# Editing a minibinder against Vibrio NapD

The target is the chaperone NapD from Vibrio.

Target sequence: MPKNEVHISSLIVHVSPDYLETVKSQINLIDSAEVYGDSPEGKIVVVLETGAHGFITKTIDVINHLPHVLNTVMVYHQIETDLDDVDSNTGKQQSQVEGEV

Starting binder sequence: SPKIPVVVLKGFNPIPLAAFNEALDNGADEIKVIQIPADADDGAGGDDNDENAIIFTLAEIVKALEAHAKRPAFRRIIDRWKAKQ

Here is the predicted structure of the unmutated complex.
């Protein structure tokens, strides 16, 4: 059971600005999520920490379906382990699926 | 007007750092993101999917990167943007 693995993702969640505090409160009810910052334009920075990658996807879907959420985009995703401290984040940037204009 | 980078992302793939650097090089302060489903059969996504287009300012992206500011590559990009402010 790979409990020593932590997945960290940062998201930008775009909401209707009038509902900024409401959506922040809803996101804070999610145990794996933390509001890191926000803006008056309705952008919320959310950091997710989970032990499993599939849980990150489900959490993003939950956030994206909250009332007044317009869209959710991942800015960064990282896996931390206590034994593999080497910087190996190139795999996400070298997905070779899409990344060009 | 500066050229805004356009990035096509499948599923939950993250915004590549190269797009951020391209925006800085162009003097743009925004990135246009087009999200498509992970199983899309049209990988080019090149038609009129404006309804899926999302525009982010570099300031919004920098705030999200600051959660990971310990990494030198992200720190350098953040510092580059702050110097332009």
């Amino acid at each position: 059971m790979p409990k020593n693995e932590v997945h960290i993702s940062s998201l930008i969640v775009h909401v209707s600005p009038d509902y900024l505090e409401t959506v922040k409160s809803q996101i804070n009810l999610i145990d794996s999520a933390e509001v890191y910052g926000d803006s008056p334009e309705g952008k919320i920075v959310v950091v997710l920490e989970t032990g499993a990658h599939g849980f990150i996807t489900k959490t993003i879907d939950v956030i994206n379906h909250l009332p007044h959420v317009l869209n959710t985009v991942m800015v960064y995703h990282q896996i931390e382990t206590d034994l593999d401290d080497v910087d190996s984040n190139t795999g996400k940037q070298q997905s070779q699926v899409e990344g060009e204009v | 007007s500066p050229k805004i980078p356009v990035v096509v992302l499948k599923g939950f793939n993250p915004i590549p750092l190269a797009a951020f650097n391209e925006a800085l090089d162009n003097g743009a302060d925004e990135i246009k993101v087009i999200q498509i489903p992970a199983d899309a059969d049209d990988g080019a996504g090149g038609d009129d999917n404006d309804e899926n287009a999302i525009i982010f300012t570099l300031a919004e992206i920098v705030k999200a990167l600051e959660a990971h500011a310990k990494r030198p590559a992200f720190r350098r990009i953040i510092d580059r943007w702050k110097a332009k402010q």

Every structure and binding outcome here is computed, not measured.

## Step 1: F12S

Q: Is the F12S variant predicted to hold the target more tightly?

A: Seemingly not; its grip stays similar, so the start remains the working design. Binder loop residue F12 rests on target I60, whereas serine only grazes target M74. That aromatic contact appears dispensable.

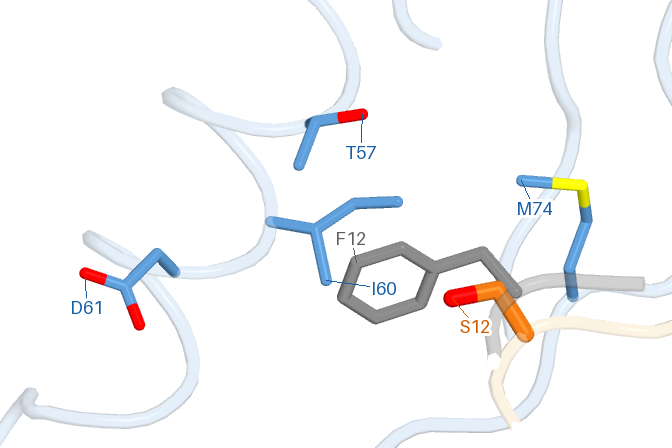
F12S with target T57, I60, D61 and M74, showing the old side chain in gray, the new in orange and target residues in blue. These views use one predicted model apiece and draw its polar contacts as dashes; a bond that most other predictions lack is treated as absent in the text.

## Step 2: Q35F

Q: Would swapping the working design for the Q35F variant improve predicted binding?

A: No, it is a lateral change and is not kept. On the binder's second strand, Q35 hydrogen-bonds to the backbone of target T72. Phenylalanine instead lies against target N71 and V73, perhaps an even trade.

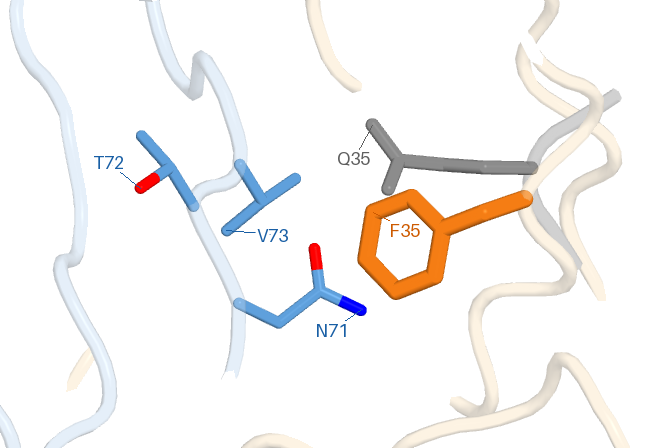
Q35F with target N71, T72 and V73.

## Step 3: A44D/K63A

Q: Judge the A44D/K63A variant: does predicted binding drop?

A: No, it holds steady, and neither edit is kept. Binder loop position 44 makes no lasting target contact with either residue. In the binder's second helix, K63A gives up a hydrogen bond to the backbone of target D38 and just brushes target V45.

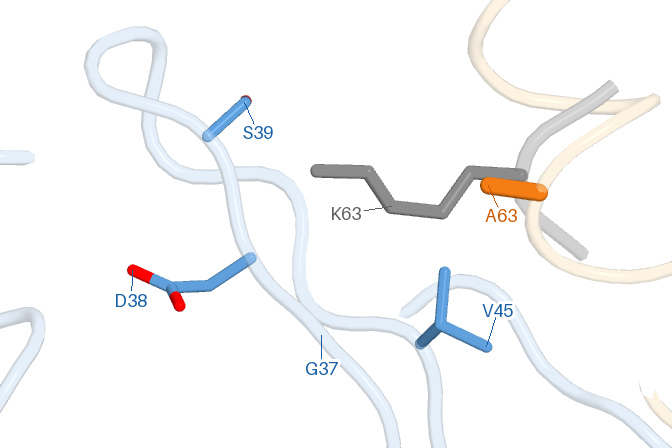
K63A with target G37, D38, S39 and V45.

## Step 4: Q35V

Q: Should Q35V be avoided?

A: Not necessarily; it is predicted to be neutral, though it is not kept. Valine cannot make glutamine's bond to target T72 and scarcely reaches target V73. Binder R71 also loses its hydrogen bond to target Y76. Neither bond seems essential.

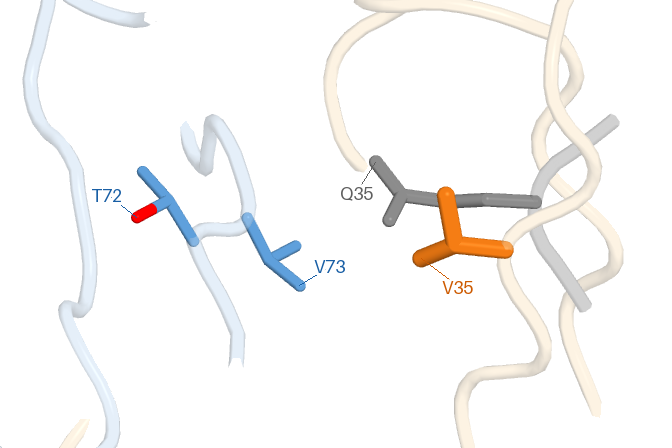
Q35V with target T72 and V73.

## Step 5: G43Y/F56K

Q: I only have budget for variants expected to improve binding. Does G43Y/F56K qualify?

A: It doesn't; predicted binding goes down, and the pair is dropped. Binder loop residue G43 has no stable target contact, while F56, on the third strand, sits against target I12, K43 and V73. The variant cannot be placed reliably. Putting a charge in that largely nonpolar patch is a plausible cause, but neither edit is tested alone.

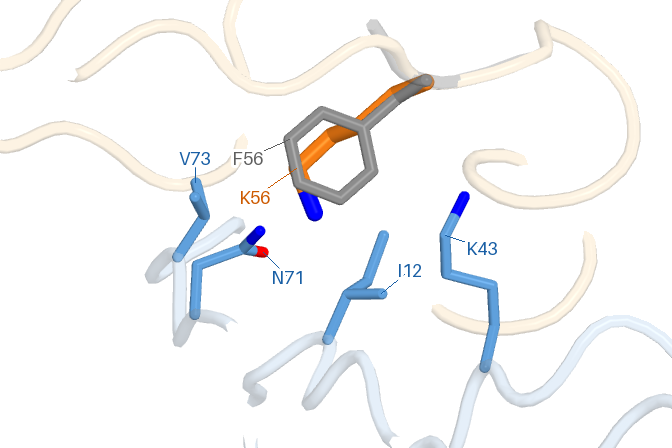
F56K laid onto the earlier design's pose, with target I12, K43, N71 and V73.

## Step 6: I54K

Q: Is the I54K variant predicted to hold the target more tightly?

A: Seemingly not; its grip stays similar, and the working design stands. On the binder's third strand, lysine leans on target N71 as isoleucine does, perhaps through its carbon chain. Binder E66 gains contact with target Y36, while binder R71 loses its bond to target Y76.

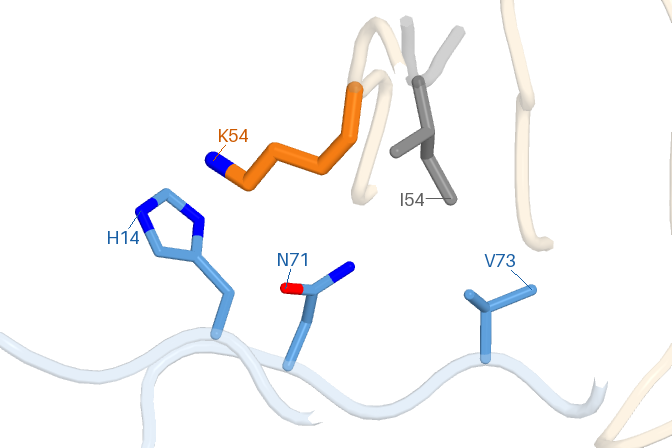
I54K with target H14, N71 and V73.

## Step 7: A64Y/E66V

Q: Would swapping the working design for A64Y/E66V improve predicted binding?

A: No, it is a setback and is discarded. In the binder's second helix, A64 nestles against target I12 and V75, and its backbone hydrogen-bonds to target S10. Binder E66 only skims target Y36. The variant has no dependable modelled pose. Tyrosine may be too large for alanine's space, although E66V could contribute.

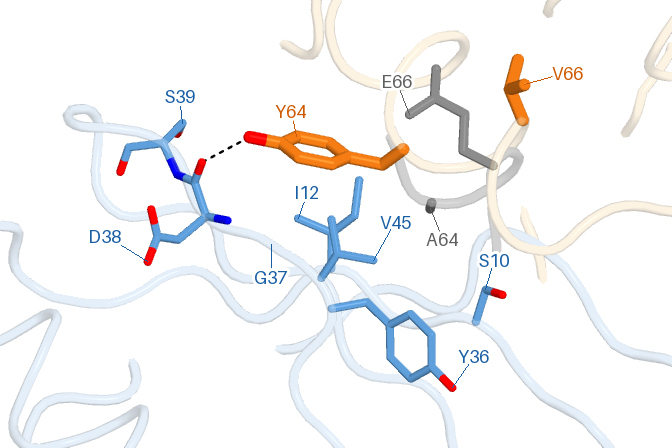
A64Y/E66V with target residues including S10, I12, Y36 and V45.

## Step 8: K63A

Q: Judge K63A alone: does predicted binding drop?

A: No, it holds steady, and the edit is not kept. As in step 3, the bond to target D38 gives way to a faint touch on target V45, suggesting that this binder lysine adds little.

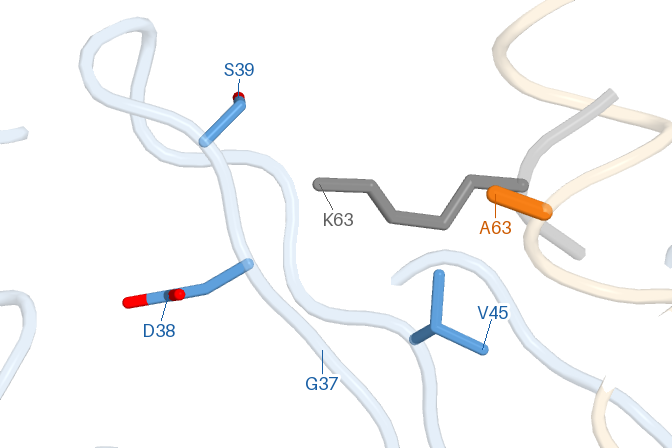
K63A with target G37, D38, S39 and V45.

## Step 9: K63L/R71D

Q: Should K63L/R71D be avoided?

A: No, it boosts predicted binding, and both edits enter the working design. Binder L63 exchanges the bond to target D38 for packing against target G37 and V45. In a binder loop, R71 hydrogen-bonds to target Y76 and Q78, whereas D71 rests against Y76. Binder K70 also gains a salt bridge to target E80. Leucine may cover nonpolar surface that alanine hardly reaches, but the credit cannot be assigned to either edit.

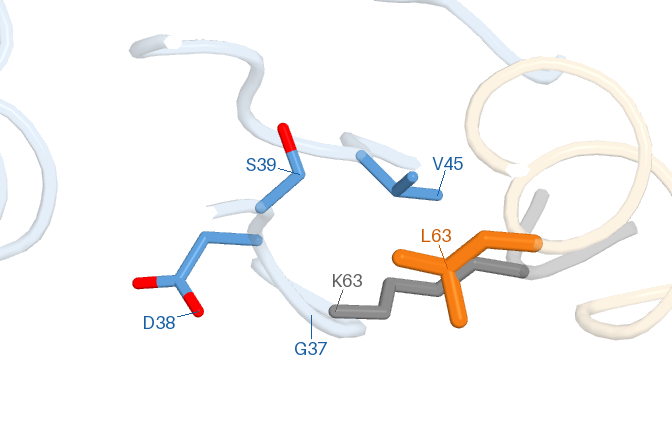
K63L with target G37, D38, S39 and V45.

## Step 10: I54T

Q: My budget covers only predicted gains in binding. Does I54T qualify?

A: It qualifies; predicted binding goes up, and I54T is carried forward. Where isoleucine simply touches target N71, threonine hydrogen-bonds to it and meets target H14. Binder Q35 adds a hydrogen bond to target N71 and contact with V73, and binder A69 reaches target Y76. A short hydroxyl side chain may fit this polar spot better than isoleucine or the long lysine.

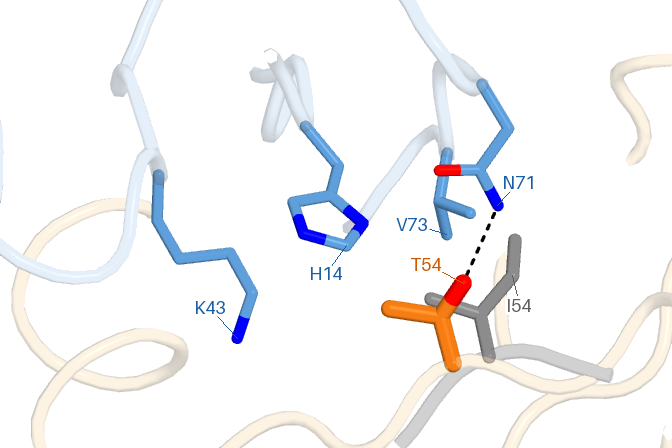
I54T with target H14, K43, N71 and V73.

## Step 11: A64L

Q: Is the A64L variant predicted to hold the target more tightly?

A: Seemingly not; its grip loosens greatly, so alanine stays. Binder A64 fits against target I12, V45 and V75, with its backbone bonded to target S10. With leucine, no trustworthy pose emerges. Together with step 7, this suggests too little room for a bulky side chain, even a hydrophobic one.

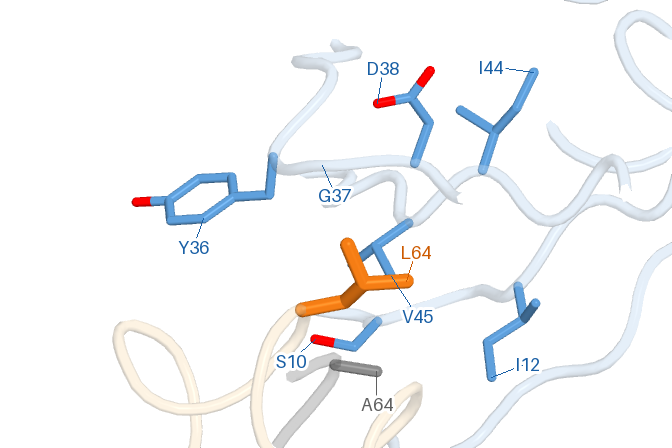
A64L laid onto the earlier design's pose, with target residues including S10, I12 and V45.

## Step 12: L9P

Q: Would swapping the working design for the L9P variant improve predicted binding?

A: No, it is a setback, and leucine stays. On the binder's first strand, L9 only grazes target V73, and proline makes no steady contact. Binder A64 loses its bond to target S10 and its packing on I12 and V45, although new contacts form elsewhere with target I56, V47 and S10. Proline lacks a backbone amide hydrogen, so it may disturb the strand and shift how the binder sits.

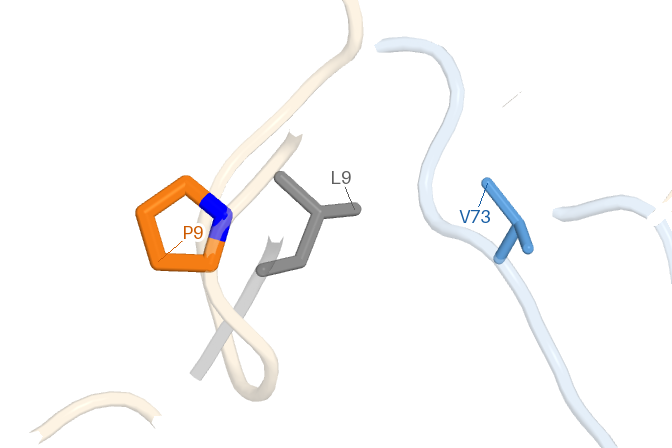
L9P with target V73.

## Step 13: F74V

Q: Judge the F74V variant: does predicted binding drop?

A: No, it climbs, and F74V joins the working design. In the binder's third helix, either residue contacts target Y76. Binder L17, A67 and H68 gain contacts with target Y76, V47 and S9, respectively. Meanwhile, binder A64 parts from target I12 and V45, and binder A69 from target Y76. The smaller side chain may let the helices settle more favorably.

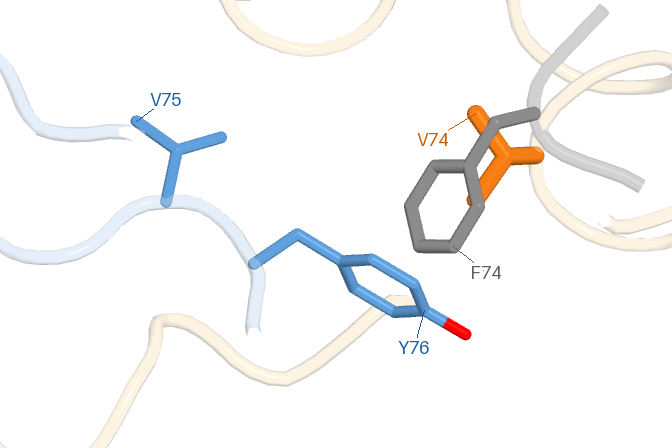
F74V with target V75 and Y76.

## Step 14: A67L

Q: Should A67L be avoided?

A: Not necessarily; its predicted effect is neutral, and it is not kept. In the binder's second helix, leucine meets target Y36 and V47 just as alanine does. Binder F12 and F20 lose contact with target N64 and V75, respectively, and binder A64 loses its bond to target S10. Position 67 seems to tolerate bulk without profiting from it.

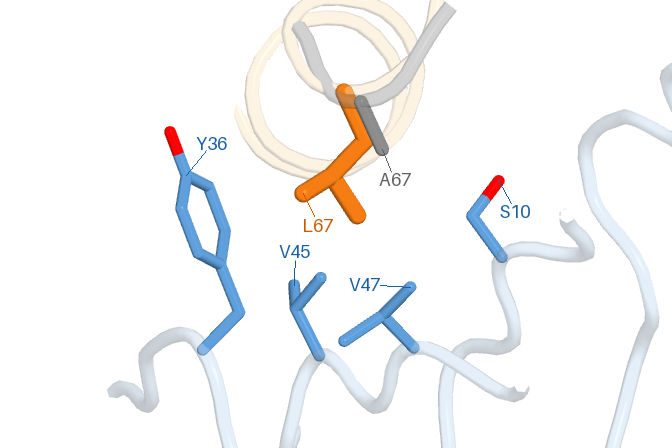
A67L with target S10, Y36, V45 and V47.

## Step 15: P14F

Q: I can only afford variants expected to improve binding. Does P14F qualify?

A: It doesn't; predicted binding is flat, so proline stays. Binder loop residue P14 touches target M74, while phenylalanine extends across target M74, V75, Y76 and H77. Binder N13 also gains a backbone hydrogen bond with target M74. Losses may offset this: binder F20 and V33 leave target V75 and V73, and binder H68 loses its bond to the backbone of target Y76.

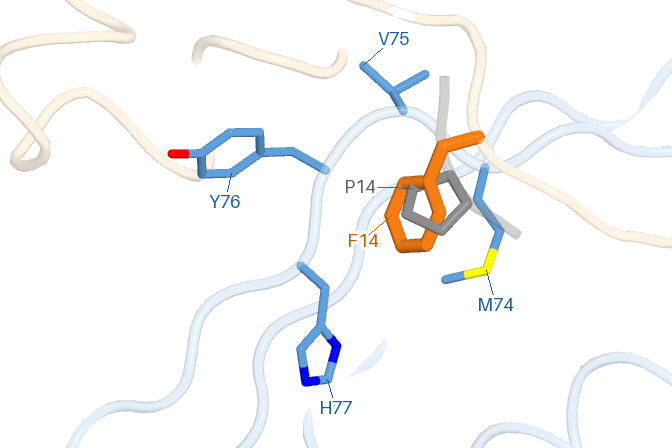
P14F with target M74, V75, Y76 and H77.

## Step 16: P14V

Q: Is the P14V variant predicted to hold the target more tightly?

A: Seemingly not; its grip loosens, and the edit is dropped. Valine reaches target M74 and V75, but binder F20, V33 and H68 suffer the same losses as with P14F. Proline may hold the loop in a useful shape, whose loss phenylalanine's broader contact repays and valine's does not.

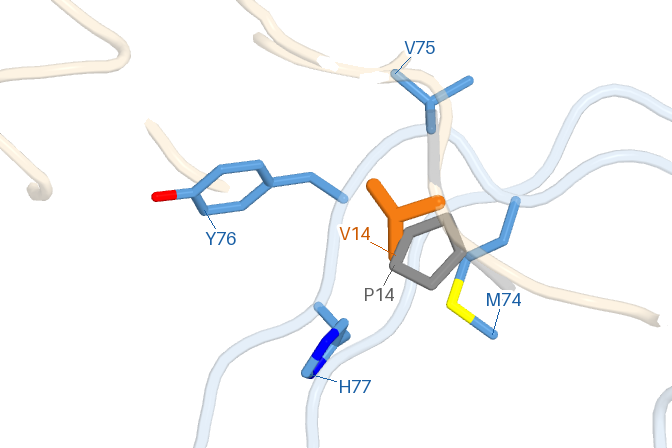
P14V with target M74, V75, Y76 and H77.

## Step 17: K70T

Q: Would swapping the working design for the K70T variant improve predicted binding?

A: No, it is a lateral change and is not kept. Binder loop residue K70 now only brushes target E80, while threonine hydrogen-bonds to target Q78 and E80. These bonds may do little more than replace bonds to water.

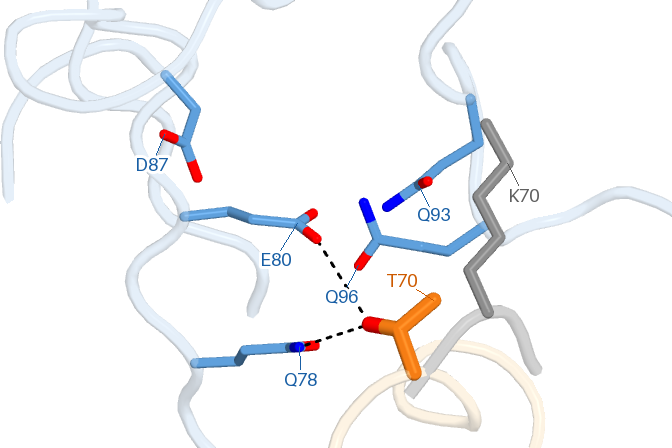
K70T with target residues including Q78 and E80.

## The design with I54T/K63L/R71D/F74V

The best design overall carries I54T/K63L/R71D/F74V and is predicted to bind far better than the start, with a confidently modelled interface.

Final binder sequence: SPKIPVVVLKGFNPIPLAAFNEALDNGADEIKVIQIPADADDGAGGDDNDENATIFTLAEIVLALEAHAKDPAVRRIIDRWKAKQ

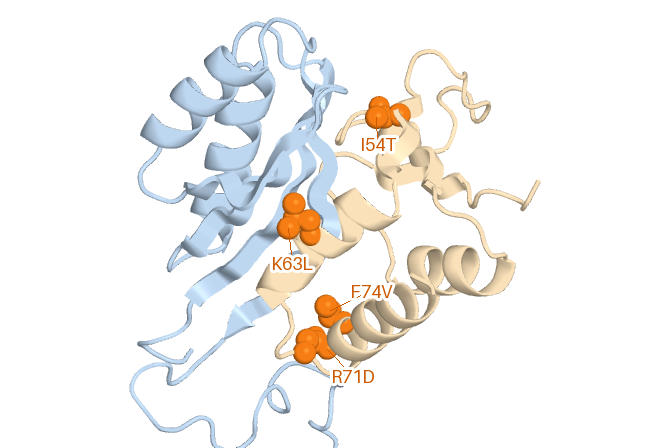
The whole final complex, with the target pale blue, the binder pale orange and side chains that differ from the start as orange spheres.

## What NapD wants from a binder

The predictions favor nonpolar coverage of the target's strands. Binder I15, V33 and F56 gather on target V73; binder F20, A64 and L65 cover target V75; and binder L17 and V74 meet target Y76. Polar links accompany them: binder I15 pairs its backbone with target M74, binder E60 forms a salt bridge with target K43, and binder H68 hydrogen-bonds to target S10, Y76 and Q78.

On the binder, the favored choices are a tiny side chain at 64, a short hydrogen-bonding one at 54, valine over phenylalanine at 74, and leucine at 63 together with aspartate at 71. Positions 12, 35, 67 and 70 tolerate the replacements tried without predicted gain.

The predictions argue against bulk at binder position 64, proline at 9 and valine at 14. They also favor keeping F56, although the case against lysine there rests on a paired edit.